# Fitting a nanobody to the ribosomal silencing factor RsfS

A protein surface that mixes oily and charged side chains poses an awkward chemical problem. Covering the oily parts is favorable, but polar groups buried along with them lose their water and need new partners. This was the situation on the ribosomal silencing factor RsfS from Bacteroidota.

Target sequence: MIKKPKVADAQTLVKVINDSLLEKKGEDILILDLKKTGTSVCDYFVICTGKSETHVNTLAQYVEHNVQEVLKDKPWQKEGYENKEWILLDYVNVIVHVFQAKSRNFYRLEQLWADGEVIAI

Starting nanobody (VHH): QVQLQESGGGLVQPGGSLRLSCAASGRITSENLVSWFRQAPGKEREFVAVARWSGDGAFYADSVQGRFTVSRDDAKNTVYLQMNSLKPEDTAVYYCAIGDIRRYPHRYDYWGQGTQVTVSA

Structure prediction before any mutation:
């Protein structure tokens, strides 16, 4: 709990996360490479929209399930399960953001990180 | 450990301008975001603007977009909020806050004490 656990390779983690979000029909999946943005906090953001509080919860929980099953990895920190409008999963080198479709924070996150590199998988 | 002190508030007529300052007493790094919030009497605290400490990312609440601008001076360890075309609806106590990129938007670790802005004829 106090120490960060060992984590999976960031690119492998992004792939498992992306596949999980697709399987549960996550919308507008965006992967940002942050390595050149002047921050050293993590390598990637994975950003996804859910249609409702329930869908956001399902997406986040399924990501946790699959990352645990496939990679034996779990989030170092997580936030937002209480309200389910925006759930954040912190896997150290990768941070996953799942929000409702109407969340203004999604557009603000893209604007905040406009110098990130959008990548395709 | 960071301590924040806002200044520059006051009474201004509609259409006027003010520039708020938020002086920090501790180290702020590329791992941080700086945000401005405001709270009118009897209302919940609301988001105004956020900027990354390093890099160019920033964005604003719809109600202030185009009128307010965040900037920073790294040498002075200070964040600014330039407020133009002020309206009575902008009347509030304004707070600056610093958070960790990894916890945005769920948590801010350091808050200033606030500075009053009053827009009235």
């Amino acid at each position: 709990m106090i120490k960060k656990p060992k984590v999976a390779d960031a690119q492998t983690l992004v792939k498992v996360i992306n596949d999980s979000l697709l399987e549960k029909k996550g919308e507008d999946i965006l992967i940002l490479d942050l390595k050149k943005t002047g921050t050293s906090v993590c390598d990637y953001f994975v950003i996804c929209t859910g249609k409702s509080e329930t869908h956001v919860n399902t997406l986040a929980q399924y990501v946790e399930h699959n990352v645990q099953e496939v990679l034996k990895d779990k989030p170092w920190q997580k936030e937002g399960y209480e309200n389910k409008e925006w759930i954040l999963l912190d896997y150290v080198n990768v941070i996953v953001h799942v929000f409702q479709a109407k969340s203004r924070n999604f557009y603000r996150l893209e604007q905040l990180w406009a110098d990130g590199e959008v990548i395709a998988i | 450990q960071v301590q924040l002190q806002e200044s520059g508030g006051g009474l201004v007529q509609p259409g006027g301008s003010l520039r708020l300052s938020c002086a920090a007493s501790g180290r702020i790094t590329s791992e941080n975001l700086v945000s401005w919030f405001r709270q009118a009497p009897g209302k919940e605290r609301e988001f105004v603007a956020v900027a990354r400490w390093s890099g160019d990312g920033a964005f604003y609440a719809d109600s202030v977009q185009g009128r307010f601008t965040v900037s920073r001076d790294d040498a002075k360890n200070t964040v600014y909020l330039q407020m133009n075309s002020l309206k009575p609806e902008d009347t509030a106590v304004y707070y600056c806050a610093i958070g960790d990129i990894r916890r945005y938007p769920h948590r801010y670790d350091y808050w200033g004490q606030g500075t009053q802005v009053t827009v009235s004829a």

All structures and shifts in binding were computed, and none was confirmed by measurement. A script chose each change and applied it to the current lead, meaning the best design so far. Numbering runs sequentially along each chain, not by an antibody scheme; CDR1, CDR2 and CDR3 are the nanobody's binding loops.

## Design 1: Y104H

Relative to the starting nanobody, Y104H made the predicted interaction neither stronger nor weaker. In CDR3, Tyr104 had rested against the target's Trp86, Leu109 and Leu112. Histidine kept Trp86 and exchanged the leucines for Glu79, which also formed a salt bridge with binder Arg107. Gains and losses may have cancelled, and the change was not kept.

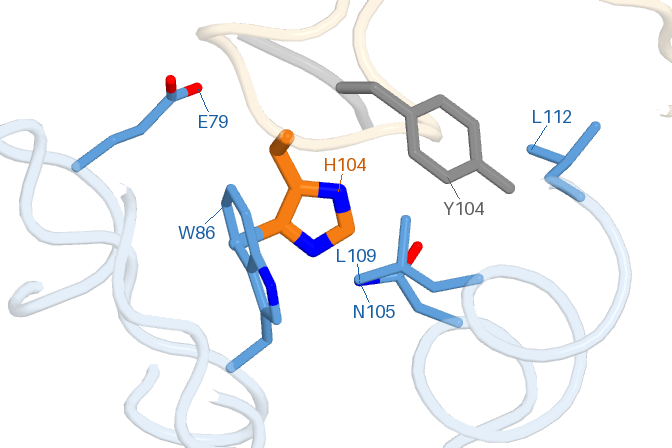
Y104H, with the old side chain in gray, the new in orange and target residues, including Glu79 and Trp86, in blue. Each close-up shows one of several predicted models, with close polar atoms joined by dashes; some don't hold up in repeat predictions, and the text doesn't count them.

## Design 2: G57F

The G57F variant's modelled grip was no tighter or looser than before. Gly57 in CDR2 had only grazed the target, whereas phenylalanine lay against its Leu112, Ala114 and Asp115. The added contact brought no evident benefit, so glycine stayed.

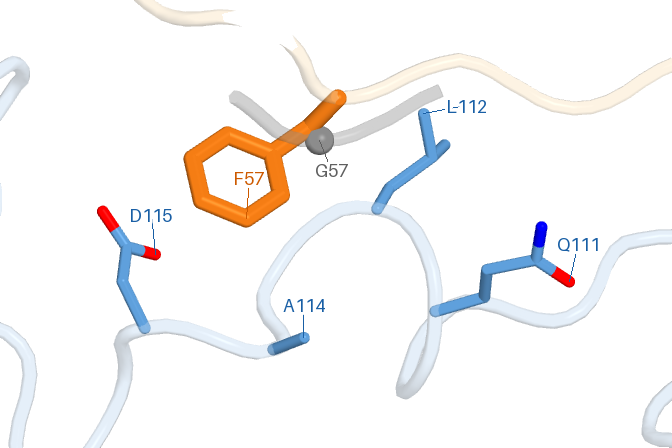
G57F beside target Gln111, Leu112, Ala114 and Asp115.

## Design 3: R52W

For the R52W variant, predicted affinity declined sharply. Arg52 in CDR2 had leaned on the target's Leu112 and Trp113, hydrogen-bonded to its backbone and formed a salt bridge with its Asp115. The variant could not be placed reliably, plausibly because tryptophan offers bulk without arginine's charge. Arginine was retained.

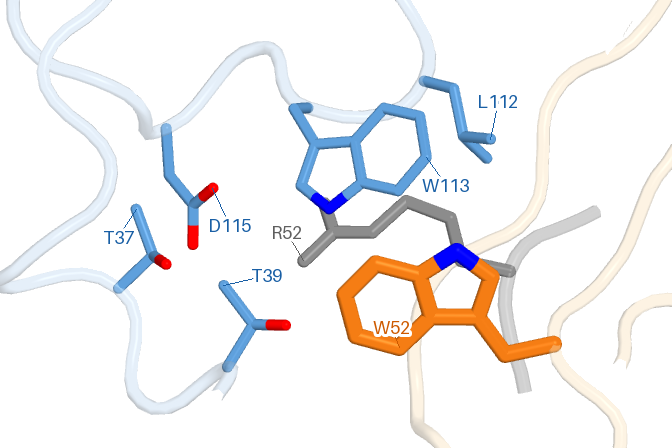
R52W with target Thr37, Leu112, Trp113 and Asp115.

## Design 4: H106Y

The computed binding of H106Y was on par with that of the current lead. At this CDR3 position, tyrosine still touched target Glu79 and Trp86 but lost histidine's contact with Leu88 and its hydrogen bond to the Trp86 backbone. Those interactions seemed dispensable, and the lead was unchanged.

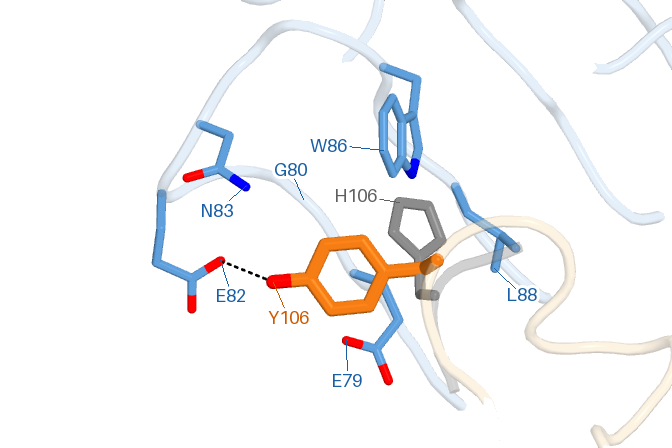
H106Y near target Glu79, Trp86 and Leu88.

## Design 5: R102F

Relative to the current lead, R102F weakened the predicted interaction and was dropped. Arg102 in CDR3 had paired with target Asp90 and hydrogen-bonded to the backbone of Val41 and Val92. Phenylalanine found nonpolar contact with target Val41 and Phe45, apparently too little to replace that polar network.

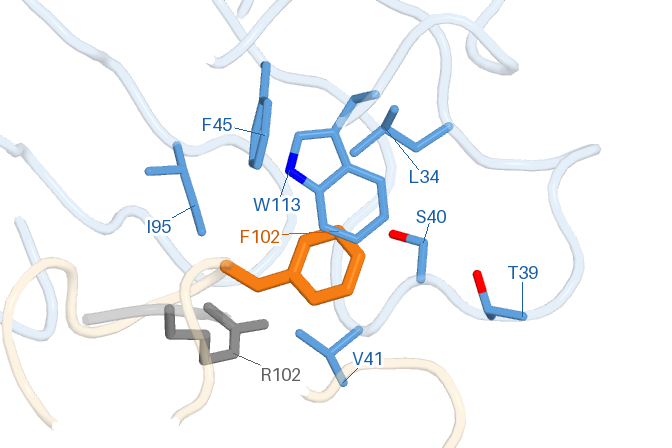
R102F among target Val41, Phe45 and Ile95.

## Design 6: L33R

The L33R variant's modelled grip was far looser than before. Leu33 in CDR1 had sat against target Leu112, and no dependable complex emerged with arginine. Burying a charge against a hydrocarbon side chain was probably too costly, and leucine stayed.

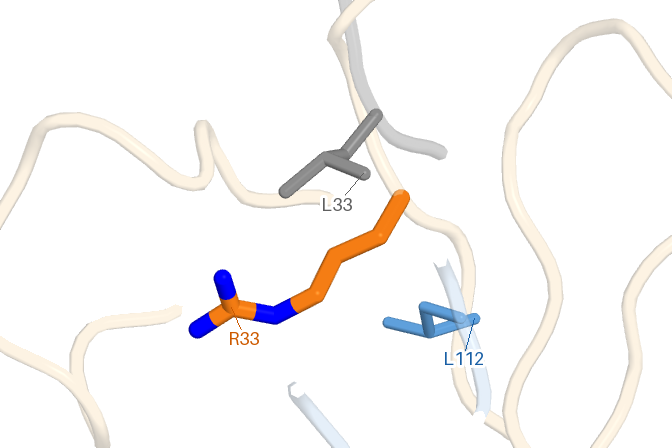
L33R next to target Leu112.

## Design 7: N32Y+Y104G

For N32Y+Y104G, predicted affinity improved, and this became the current lead. Position 32 in CDR1 made no lasting target contact before or after, while Gly104 only brushed target Trp86 and Leu88. Elsewhere some contacts lapsed, but binder Leu33, Ser54 and His106 gained target Trp113, Thr39 and Tyr107, respectively. Glycine may have let CDR3 resettle, although neither change was tested alone.

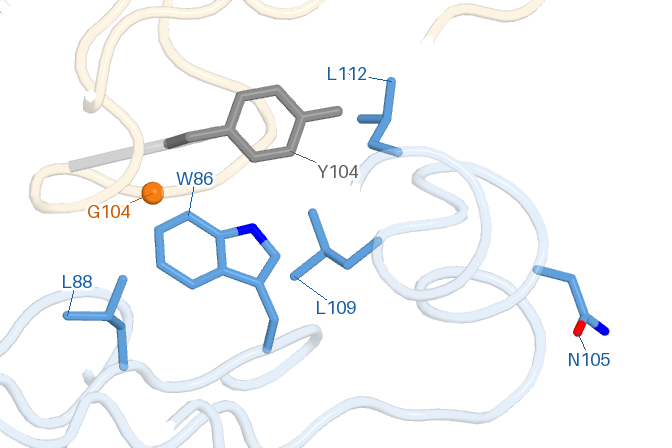
Y104G with target Trp86, Leu88, Leu109 and Leu112.

## Design 8: R52E+G104A

The computed binding of R52E+G104A was far weaker than that of the current lead, and the pair was discarded. No trustworthy arrangement was found. Glutamate would put a negative charge where Arg52 had paired with target Asp115, a likely penalty, though alanine's added methyl group could also have contributed.

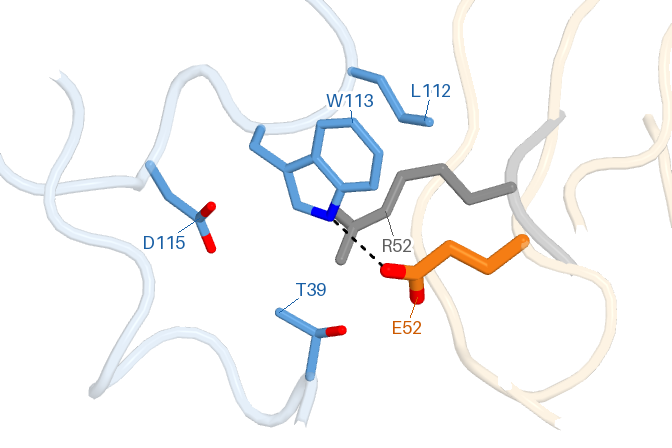
R52E with target Leu112, Trp113 and Asp115.

## Design 9: G104N

Relative to the current lead, G104N made the predicted interaction weaker. Asparagine gained a backbone hydrogen bond with target Glu79 where glycine had made little contact, so the contacts did not explain the decline. Glycine, perhaps useful for its backbone freedom, was retained.

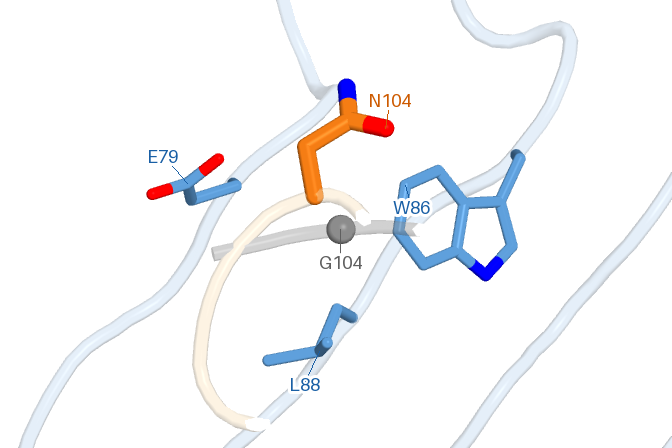
G104N near target Glu79, Trp86 and Leu88.

## Design 10: H106G

The H106G variant's modelled grip was tighter than before, making it the current lead. His106 had touched and hydrogen-bonded to target Tyr107, which glycine scarcely reached, but binder Arg107 now settled against target Trp86. Removing a side chain may have helped its neighbor fit.

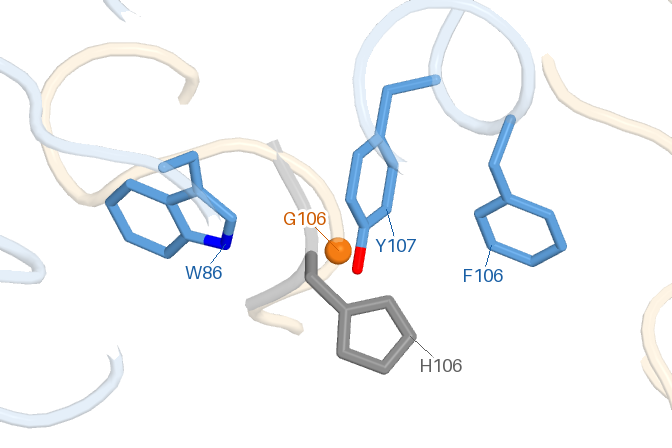
H106G with target Trp86, Phe106 and Tyr107.

## Design 11: G106S

For G106S, predicted affinity declined, and glycine stayed. Serine hydrogen-bonded to target Glu79, but binder Pro105 left target Phe99 and Tyr107, and binder Ser30 lost its bond to the backbone of target Ser40. The local gain seemed to come at the expense of the wider fit.

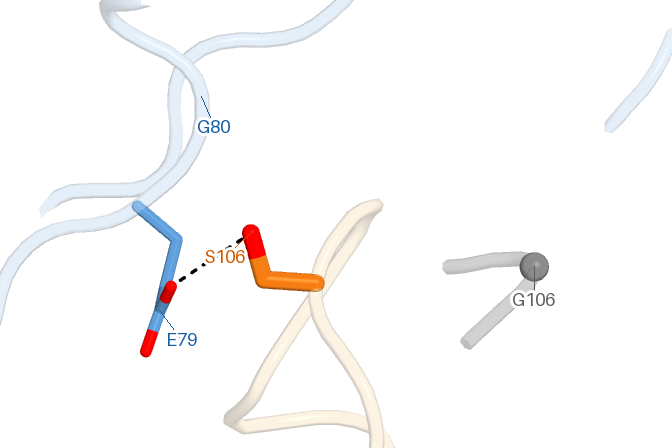
G106S near target Glu79 and Gly80, with the old binder laid onto the new pose.

## Design 12: I101A+P105G

The computed binding of I101A+P105G was far weaker than that of the current lead, so neither CDR3 change was kept. Ile101 had covered target Leu109 and Trp113, while alanine reached only Trp113. Pro105 had nestled among target Trp86, Phe99 and Tyr107, while glycine merely skimmed Tyr107. Binder Arg102 also lost backbone hydrogen bonds. Reduced nonpolar burial was a likely cause, but the two changes could not be separated.

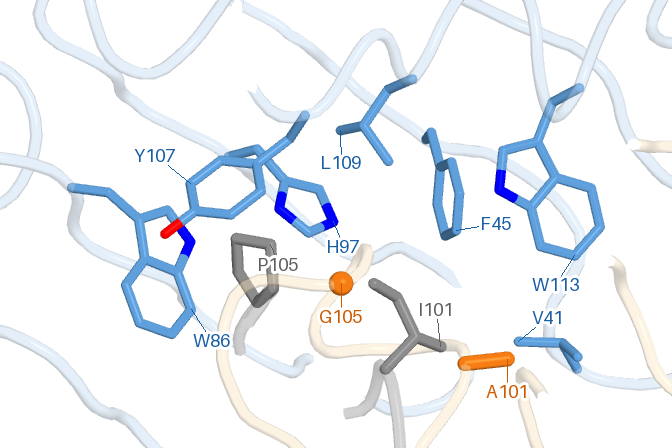
I101A+P105G with target Trp86, Tyr107, Leu109 and Trp113.

## Design 13: R102Q

Relative to the current lead, R102Q made the predicted interaction much weaker, leaving no credible binding geometry. Glutamine can donate hydrogen bonds, but it is shorter than arginine and uncharged. As with phenylalanine, the result suggested that the site around target Asp90 needed arginine's reach and charge. Arg102 remained.

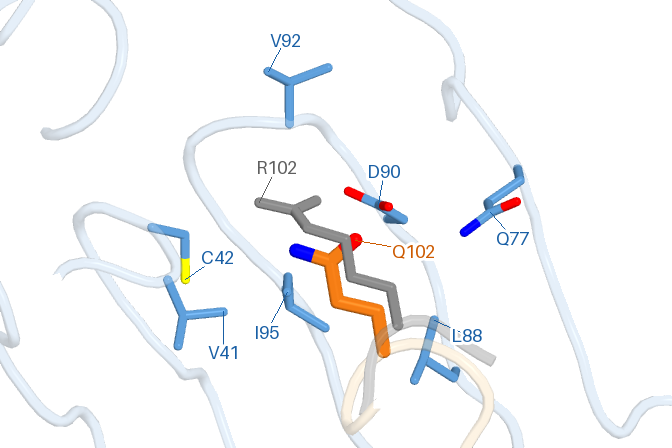
R102Q laid onto the earlier design's pose, near target Val41, Asp90 and Val92.

## Design 14: L33H

The L33H variant's modelled grip was far looser than before, and it was set aside. Leu33 had touched target Leu112 and Trp113, but histidine held no steady contact. Despite new contacts elsewhere, binder Arg52 lost its bond to the backbone of target Leu112. Like arginine, histidine was probably too polar for this spot.

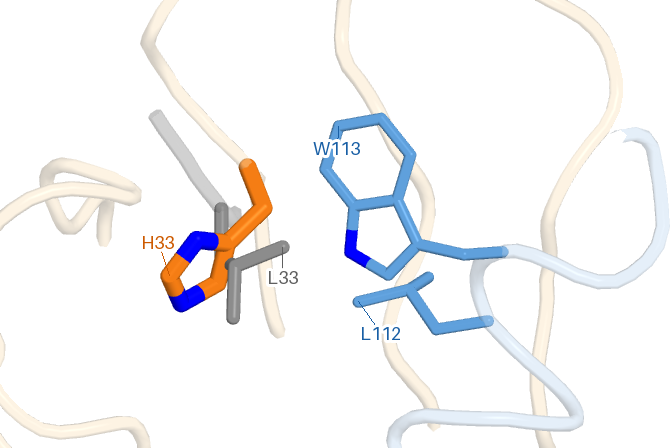
L33H beside target Leu112 and Trp113.

## Design 15: G55N+P105K

For G55N+P105K, predicted affinity fell steeply, and the lead stood. The variant had no reliable placement. Gly55 in CDR2 had only grazed target Thr39, whereas Pro105 had occupied the target's aromatic cluster. A charged lysine there was the more obvious suspect, though neither change was isolated.

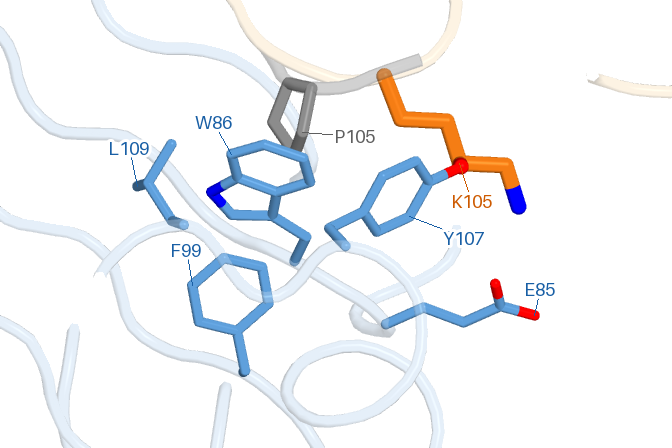
P105K with target Trp86, Phe99 and Tyr107.

## Design 16: S30Y+R52K

The computed binding of S30Y+R52K was far weaker than that of the current lead, with no convincing complex, and both changes were dropped. Ser30 in CDR1 had bonded to the backbone of target Ser40, where tyrosine might not fit. Lysine kept Arg52's charge but lacked its flat, hydrogen-bonding guanidinium group. Either change could have been responsible.

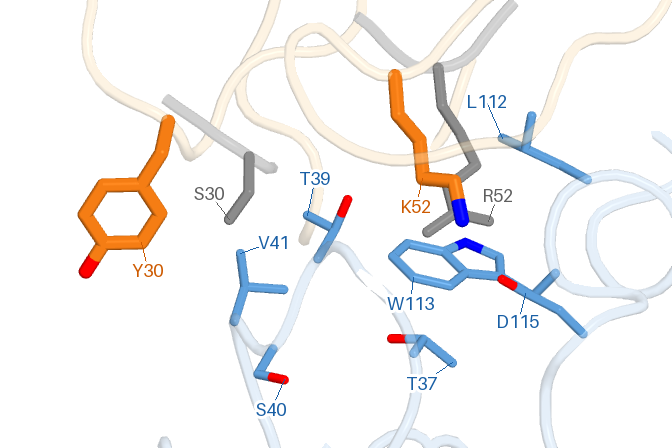
S30Y+R52K with target Thr39, Ser40, Leu112 and Asp115.

## Design 17: D100N

Relative to the current lead, D100N made the predicted interaction stronger and was carried forward. Neither residue at this CDR3 position touched the target consistently, so contacts offered no explanation. Removing a negative charge may have eased the approach to an acidic surface.

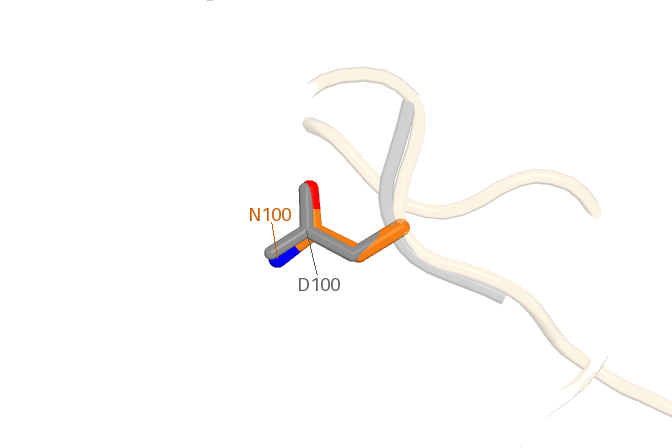
D100N, with no target residue close enough to be drawn.

## Design 18: G57S+P105E

The G57S+P105E variant's modelled grip was far looser than before, and it was not kept. Ser57 gained a hydrogen bond to the backbone of target Leu112, but binder Phe59 lost target Tyr107 and Leu112. Glu105 lay against target Gly80 and Asn83, away from the aromatic rings that had held proline. A carboxylate probably suited those rings poorly, although serine's share was unknown.

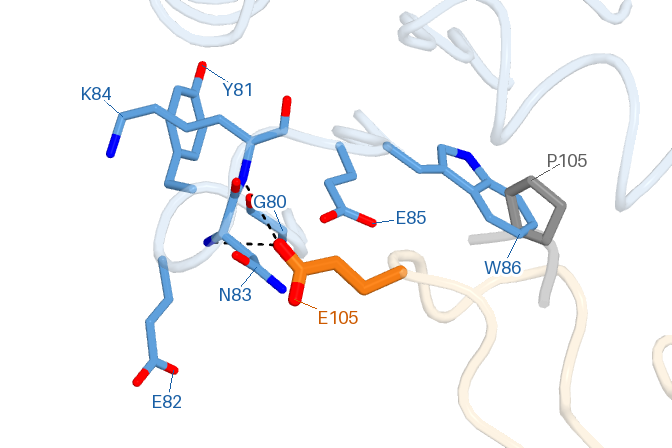
P105E near target Gly80, Asn83 and Trp86, with the old binder laid onto the new pose.

## What RsfS wants from a binder

Design 17 was the overall best, carrying N32Y+D100N+Y104G+H106G. It was predicted to bind far better than the starting nanobody, with a confidently modelled interface.

Final sequence: QVQLQESGGGLVQPGGSLRLSCAASGRITSEYLVSWFRQAPGKEREFVAVARWSGDGAFYADSVQGRFTVSRDDAKNTVYLQMNSLKPEDTAVYYCAIGNIRRGPGRYDYWGQGTQVTVSA

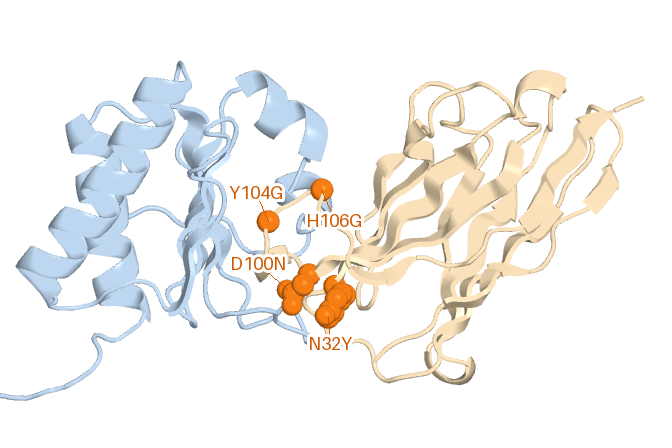
The final complex, with the target in pale blue, the binder in pale orange and side chains that differ from the start as orange spheres.

The predictions favored arginine at binder positions 52 and 102, pairing with target Asp115 and Asp90 while bonding to nearby backbone. They also favored nonpolar side chains on the oily patches: binder Leu33 and Ile101 over target Leu109, Leu112 and Trp113, and binder Pro105 among target Trp86, Phe99 and Tyr107. The evidence for positions 101 and 105 came only from paired changes. Binder Ser30, Glu31 and Phe59 extended the interface, while Arg103 and Arg107 formed salt bridges with target Glu79.

Around these anchors, the predictions favored a CDR3 with neutral asparagine at 100 and glycine at 104 and 106. They disfavored replacing either anchoring arginine or putting polar or charged groups on the nonpolar patches, and an extra hydrogen bond or larger side chain did not by itself improve predicted binding.